# A nanobody against a CBS domain-containing protein from Paenibacillus

Target sequence: MQIIEVMTRQVQTCQTSDPVEKAAKIMEQGNVGAVPIVDQAGRLTGIMTDRDIVLRGVAKNKDLRMTTCEELMTGEVKCCEPHTEIHEAANMLAQHQIRRLPVVDNQGRLVGICAIGDLAVRDIYINESGEALNQISKGSGTIQ

Starting nanobody: EVQLVESGGGLVQAGGSLRLSCVASGITIEDHQLAWYRQPPGNERDWVATIVYDSTYYADSVKGRFTVSRDNAKNTLYLQMNSLEPEDTATYYCWDKDTKIWGQGTLVTVSS

This is the structural model for those sequences.
């Protein structure tokens, strides 16, 4: 089973030039801790986390309406491709201690996102998802 | 009503070629994420190929022999199958990620 079968295609994103406040609103509306950041071509360039906003924004007294996503985002993003097998995707989530795995095409364009919960809801992969969730719970804060 | 209809299956000798078509109606598939699957007789459905925008991906068993493509003007997904082997015998299905709809399938039989 490939990740394209279980991933969410309709992903709310910010562009690099968007204000950080937009990412915070997406997090609140979608109840998510991470928002993918894309360029004008839709290429994945980073990820904004709630931790980034707190530690790099609020704690530094930045105006989130004027600060861009590019300024605060995490630039090194773990991702995979649509044909990635879901056991491999579960291993990546566990290995990197992350809850969400962006899916990109061969040009780096964001085409979906897979949350650990998408794998855990599928009975086929409960054991792998349980191990991935266990490793994430041991990690310090999630980047993705 | 949204439908995917596969065609182009049939009987072919080993080493031969077939081109499968999947015609979409009730939707426009231009930006859709699309895939081909196959179900060998008495076996589970296996992934064959995926197309996302202009990026294509293939199962190892068909890489180099099969080509997935789409024609947006005809609202059609294609699978070009070359160098067919008896192991390629299956019912072939198209799948649209965006609607989660399956076609009804087209049978491909490869004789030795």
């Amino acid at each position: 089973m490939q990740i394209i079968e279980v991933m969410t295609r309709q992903v709310q994103t910010c562009q690099t030039s968007d204000p950080v406040e937009k990412a915070a609103k997406i997090m609140e509306q979608g109840n998510v801790g991470a928002v993918p950041i894309v360029d004008q071509a839709g290429r994945l360039t980073g990820i904004m986390t709630d931790r980034d906003i707190v530690l790099r924004g609020v704690a530094k007294n930045k105006d989130l309406r004027m600060t861009t996503c590019e300024e605060l985002m995490t630039g090194e993003v773990k991702c995979c491709e649509p044909h990635t097998e879901i056991h491999e995707a579960a291993n990546m989530l566990a290995q990197h201690q992350i809850r969400r795995l962006p899916v990109v095409d061969n040009q780096g364009r964001l085409v979906g996102i897979c949350a650990i919960g998408d794998l855990a809801v599928r009975d086929i992969y409960i054991n792998e998802s349980g191990e991935a969730l266990n490793q994430i719970s041991k990690g310090s804060g999630t980047i993705q | 009503e949204v439908q995917l209809v596969e065609s182009g299956g049939g009987l072919v000798q080993a080493g031969g070629s077939l081109r499968l078509s999947c015609v979409a109606s009730g939707i426009t598939i231009e930006d859709h994420q699309l895939a081909w699957y196959r179900q060998p007789p008495g076996n589970e459905r296996d992934w064959v190929a995926t197309i996302v925008y202009d990026s294509t991906y293939y199962a190892d068993s068909v890489k180099g022999r099969f080509t997935v493509s789409r024609d947006n003007a005809k609202n059609t997904l294609y699978l070009q199958m070359n160098s067919l082997e008896p192991e390629d015998t299956a019912t072939y299905y198209c799948w649209d990620k965006d609607t989660k709809i399956w076609g009804q399938g087209t049978l491909v039989t490869v004789s030795s």

The site combined the target's helical Ile4 and Glu5, strand residues Val104 and Val111, and loop residues including Met7, Arg9, Glu81 to His83, Asp105 to Gln107, and Arg109. The nanobody's CDR1 and CDR3 met the stretch from Ile4 to Arg9, while CDR2 lay against the loops around Pro82 and Asn106. Its framework residues Tyr37 and Trp47 touched target Glu5 and Gln2, respectively.

All structures and outcomes came from computation, and none was measured. Residues are numbered sequentially along each chain, not by an antibody scheme. Each step changed the nanobody and was compared with the reference, the best design up to that point.

## Step 1: H32N, Q33N, Y53D

These changes were predicted to weaken binding greatly. No reliable pose emerged, so only the old contacts could be read. In CDR1, His32 had grazed target Arg9, while Gln33 had packed on it and hydrogen-bonded to the Val111 backbone. In CDR2, Tyr53 had covered target Arg109 and Val111. The starting design remained the reference.

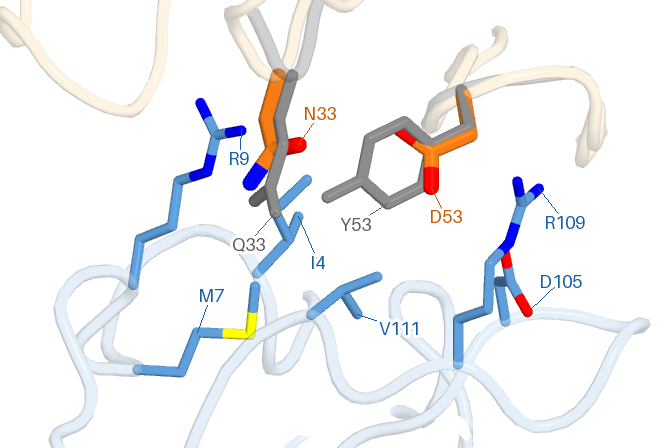
Q33N and Y53D overlaid on the reference pose near target Arg9, Arg109 and Val111, with old side chains gray, new ones orange and target residues blue. The close-ups each come from a single predicted structure, whose polar contacts are dashed; the text counts only contacts that most of the models share.

## Step 2: D54Q, K97I, D98Q

The calculation strongly disfavored this set and could not place the variant with confidence. Binder Asp54 and Asp98 had formed salt bridges with target Arg109 and Arg9, which neutral glutamines could not reproduce. Lys97, in CDR3, had hydrogen-bonded to the target backbone at Ile4 and Met7. Any of the three changes could have been responsible.

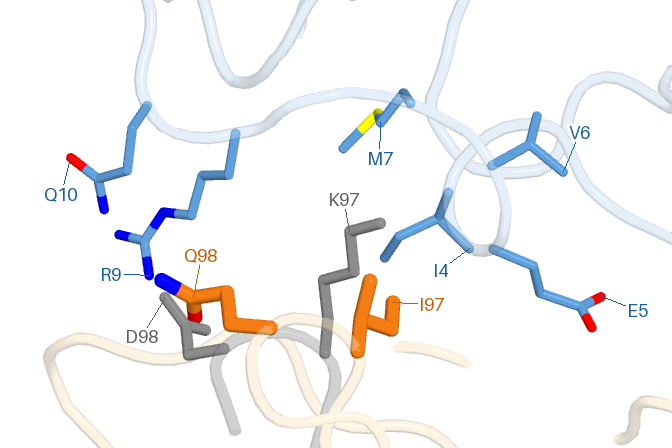
K97I and D98Q overlaid on the reference pose beside target Ile4, Met7 and Arg9.

## Step 3: Y57W, D98W

Predicted affinity decreased sharply with the two tryptophans, and the binding mode became uncertain. Tyr57, in CDR2, had rested on target Glu81, Pro82 and His83 and hydrogen-bonded to the Asn106 backbone. Y57W kept an aromatic ring there, whereas D98W removed the charge paired with target Arg9, perhaps the costlier change.

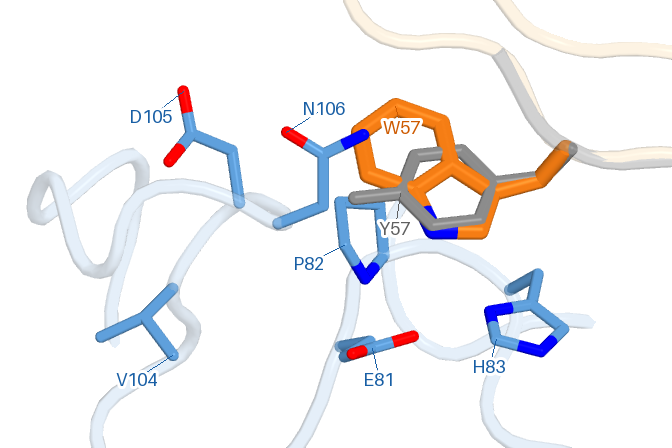
Y57W overlaid on the reference pose near target Glu81, Pro82, His83 and Asn106.

## Step 4: D31V, S55W, Y57N

This combination was predicted to be highly deleterious, and it yielded no trustworthy complex. Binder Asp31 had bonded to target Arg9 through its backbone, which valine could in principle also do. The small Ser55, however, had sat against target Asp105 and hydrogen-bonded to Asn106. Crowding that spot while removing the ring at binder position 57 may have spoiled the fit of CDR2.

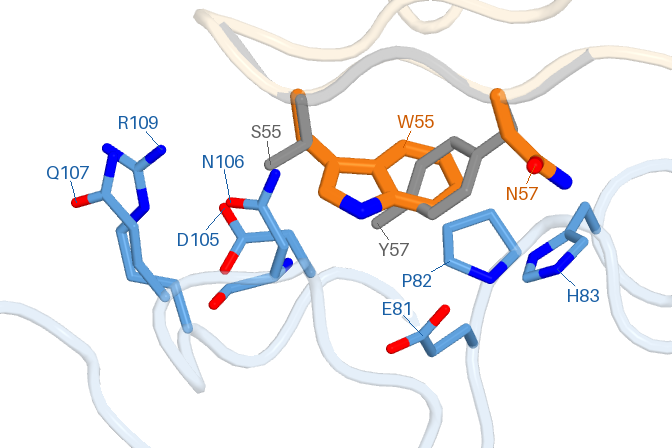
S55W and Y57N overlaid on the reference pose beside target Pro82, Asp105 and Asn106.

## Step 5: Q33N, D54F, Y57F

Binding was predicted to weaken markedly, with no dependable pose to inspect. Phenylalanine could replace neither the salt bridge from binder Asp54 to target Arg109 nor its hydrogen bond to Gln107. Y57F removed a hydroxyl, and Q33N shortened a side chain that had reached the target's Val111 backbone. Their separate costs were unresolved.

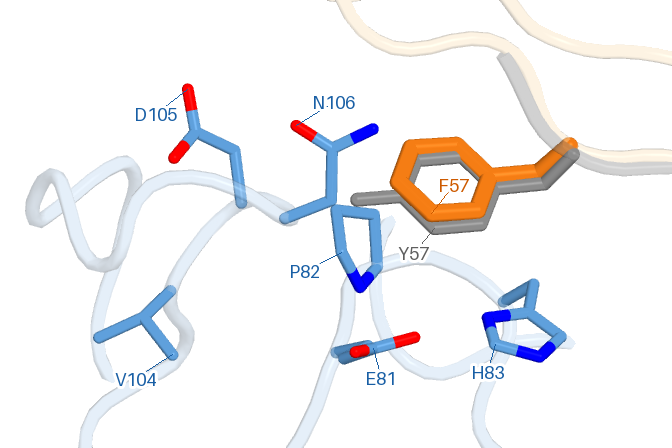
Y57F overlaid on the reference pose near target Pro82, His83 and Asn106.

## Step 6: Q33M, Y53G

The pair was heavily disfavored by the calculation, which settled on no convincing arrangement. Both original binder residues had touched target Val111. Methionine offered similar length without glutamine's amide, while glycine removed a side chain altogether and may have made CDR2 too flexible. The reference was still the starting design.

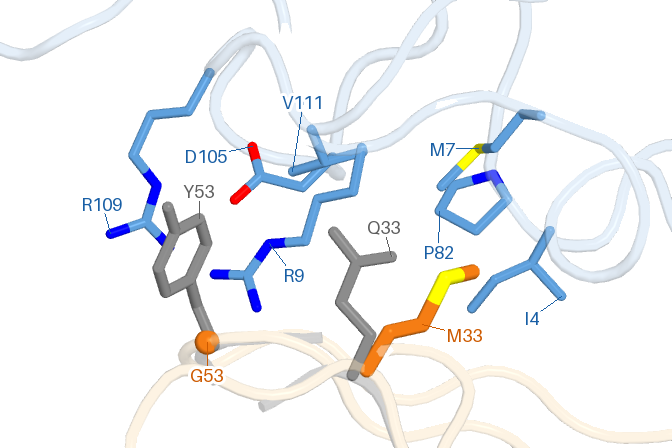
Q33M and Y53G overlaid on the reference pose near target Arg9, Arg109 and Val111.

## Step 7: D31E, Q33M, Y57W

The modelled interface improved, and this variant became the reference. Binder Glu31 kept the backbone hydrogen bond to target Arg9. Met33 gave up the bond to Val111 but packed against target Ile4, Met7, Arg9 and Val111, a largely nonpolar patch suited to a flexible hydrophobic chain. Trp57 retained the tyrosine's packing, extended it to target Asp105 and Asn106, and hydrogen-bonded to Glu81 and Asn106. Elsewhere, binder Tyr53 gained a hydrogen bond to Arg9, and Ser55 lost one of its bonds to Asn106.

Broader packing plausibly explained the gain. Q33M and Y57W had both appeared in disfavored sets, suggesting that their companions there, Y53G and D98W, had caused the trouble.

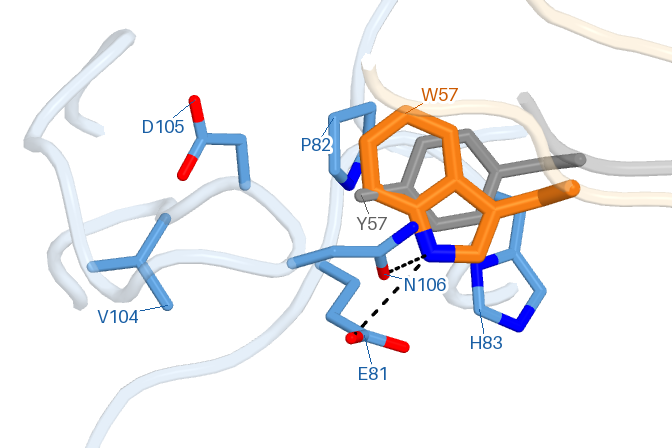
Y57W beside target Glu81, Pro82, His83, Asp105 and Asn106.

## Step 8: H32R, Y53N, S55F

Predicted affinity fell steeply, and the variant could not be positioned reliably. H32R put a positive charge where histidine had brushed target Arg9. Y53N removed the ring that had touched target Val111, and S55F replaced a small hydrogen-bonding partner of target Asn106 with a bulky group. Repulsion or crowding may have contributed, and the changes were dropped.

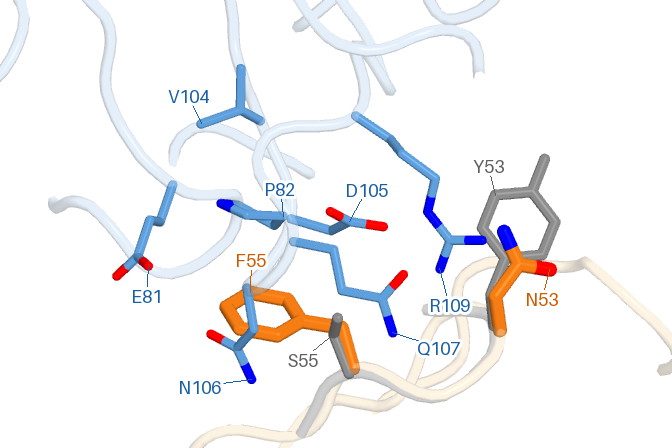
S55F and Y53N overlaid on the reference pose near target Asp105, Asn106 and Arg109.

## Step 9: T28D, K97Q

These two changes were predicted to be beneficial and were carried forward. CDR1 position 28 made no lasting contact with the target before or after. Binder Gln97 preserved the lysine's hydrogen bonds to the target backbone at Ile4 and Met7, and packed on Ile4 and Arg9 instead of Ile4 and Met7. Keeping a donor while shedding positive charge near Arg9 may have helped, although neither change was tested alone.

Binder Thr50 also gained contact with target Ile4, and Ser55 bonded to Asp105. Meanwhile Tyr53 lost its bond to Arg9, and Trp57 its packing on Glu81.

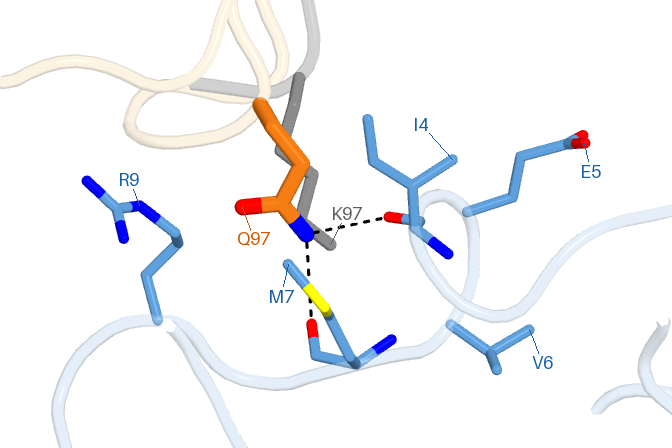
K97Q beside target Ile4, Met7 and Arg9.

## Step 10: A35L, Q97L, K100E

The modelled interface deteriorated badly, so the reference stood. Binder Leu97 still packed on target Ile4 and Arg9 but could not donate the glutamine's hydrogen bonds. Leu35, in CDR1, only skimmed target Gln2 and Ile4, and Glu100, in CDR3, lost the lysine's faint contact with Met7. Binder Thr50 and Trp95 both parted from Ile4. Added hydrophobic bulk apparently did not compensate for these losses.

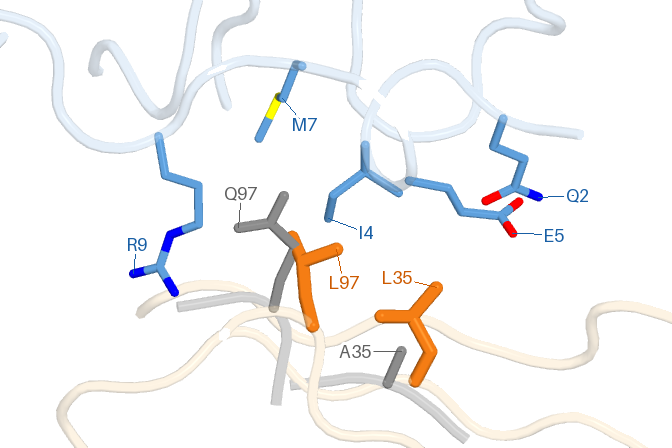
Q97L and A35L near target Gln2, Ile4, Met7 and Arg9.

## Step 11: T50I, V52I, Y53D

This CDR2 set was predicted to strengthen binding and became the reference. Binder Ile50 reached target Pro82 and His83 in addition to Ile4, and Ile52 added Pro82 to the valine's contact with Val111. Asp53 gave up the tyrosine's packing on target Arg109 and Val111 and lay near the like-charged Asp105. Binder Met33 lost contact with Ile4, and Ser55 with Asp105.

The isoleucines probably filled the nonpolar surface well enough to outweigh these drawbacks. The contacts showed no benefit from Y53D itself, although this step established that it could be tolerated.

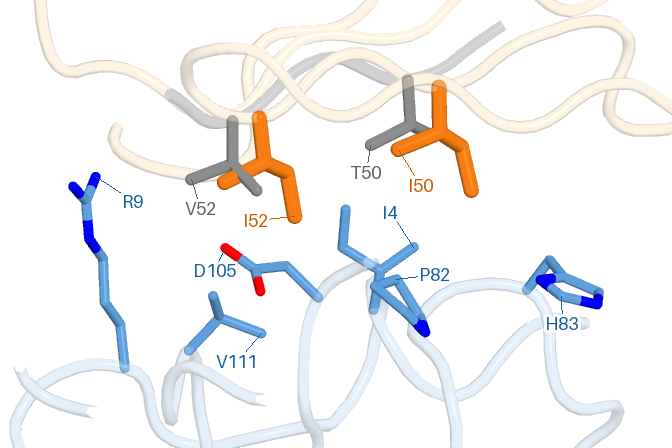
T50I and V52I beside target Ile4, Pro82, His83 and Val111.

## Step 12: S55H, W57L, D98V

The calculation disfavored these changes by a wide margin, and they were discarded. Binder His55 left target Asn106, packing instead on Gln107 and Arg109 and hydrogen-bonding to the latter. Leu57 touched only Pro82 and Asn106, without the tryptophan's hydrogen bonds, and Val98 scarcely reached target Arg9, with no salt bridge. Binder Asp54 lost its bond to Gln107, while Met33 regained Ile4. The new contacts seemed a poor exchange for the old.

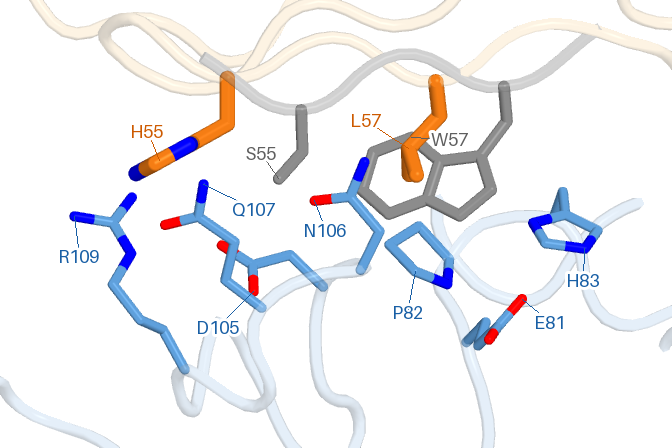
W57L and S55H near target Pro82, Asn106, Gln107 and Arg109.

## Step 13: D54Y, S55P, D98H

A large decrease in predicted affinity followed, leaving the reference unchanged. Binder Tyr54 made no persistent contact, Pro55 touched target Asn106 without hydrogen bonding, and His98 lay on target Arg9 without a salt bridge. Binder Gln97 gained a bond to Arg9, but bonds from Glu31 to Arg9, Thr56 to Asn106 and Trp57 to Glu81 vanished. Losing both arginine pairings probably loosened the wider network.

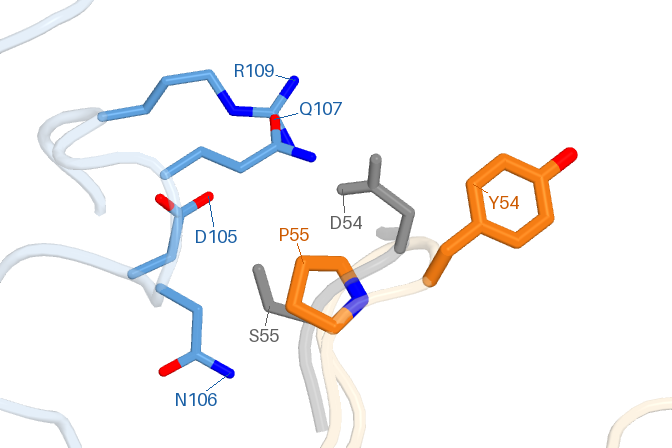
S55P and D54Y near target Asn106, Gln107 and Arg109.

## Step 14: D54N, S55T

Although chemically conservative, this pair was predicted to be deleterious and was not kept. Binder Asn54 escaped the like charge of target Asp105 but lost both Gln107 and Arg109. Thr55 packed on target Asn106 without the serine's hydrogen bond, and binder Thr56 and Trp57 lost their bonds to Asn106 too. The turn appeared to depend on the aspartate's charge, the serine's small size, or both.

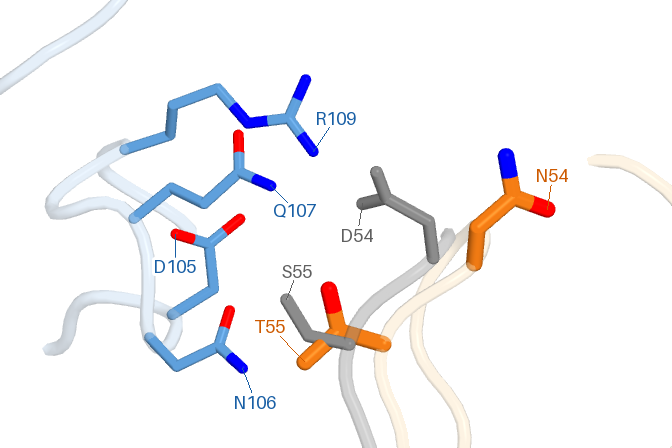
S55T and D54N beside target Asp105, Asn106, Gln107 and Arg109.

## Step 15: D53E, W95L

Binding was predicted to weaken, and the reference was retained. The longer binder Glu53 formed a salt bridge with target Arg109, an apparent advantage. In CDR3, however, Leu95 only grazed target Glu5, whereas tryptophan had covered Ile4 and Glu5. New contacts from binder Gln97 and Lys100 to Met7, and from Trp102 to Glu5, did not make up the difference. The missing ring was the likelier cause.

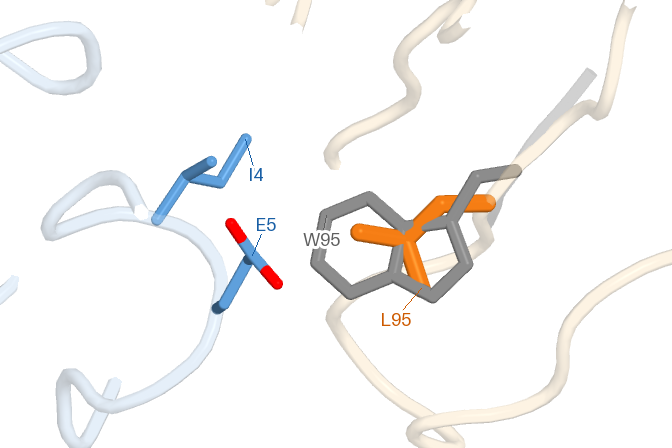
W95L beside target Ile4 and Glu5.

## The final design

The best design came from step 11 and carried T28D, D31E, Q33M, T50I, V52I, Y53D, Y57W and K97Q. The calculation favored it strongly over the start and modelled its interface with confidence.

Final nanobody: EVQLVESGGGLVQAGGSLRLSCVASGIDIEEHMLAWYRQPPGNERDWVAIIIDDSTWYADSVKGRFTVSRDNAKNTLYLQMNSLEPEDTATYYCWDQDTKIWGQGTLVTVSS

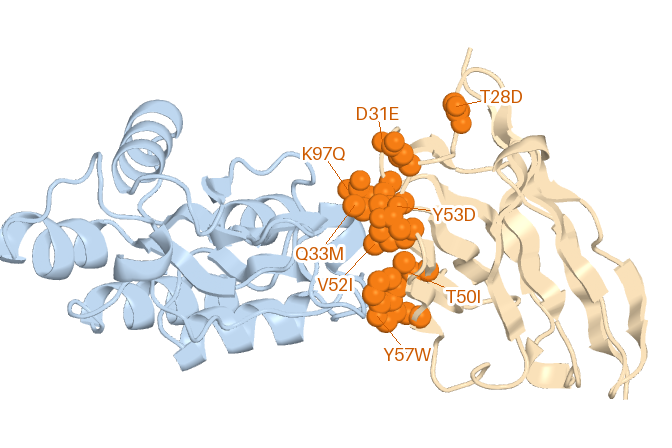
The final complex, with the target pale blue, the binder pale orange and side chains that differ from the start as orange spheres.

## What the target wanted

The predictions favored hydrophobic binder side chains over target Ile4, Met7, Pro82 and Val111: methionine at 33, isoleucines at 50 and 52, and tryptophans at 57 and 95. Framework Tyr37 and Trp47 remained in place, untested, against target Glu5, Gln2 and His83.

Around this packing, they favored binder aspartates at 54 and 98 to pair with target Arg109 and Arg9, a small serine at 55 for the Asn106 backbone, and a neutral donor such as glutamine at 97 for the Ile4 backbone.

The changes to avoid were removing either of those aspartates, replacing Ser55, putting an aliphatic residue at 97, and shrinking the rings at 57 or 95. Every variant that did so was disfavored, but changes always came in groups, so these preferences remained inferences about individual positions.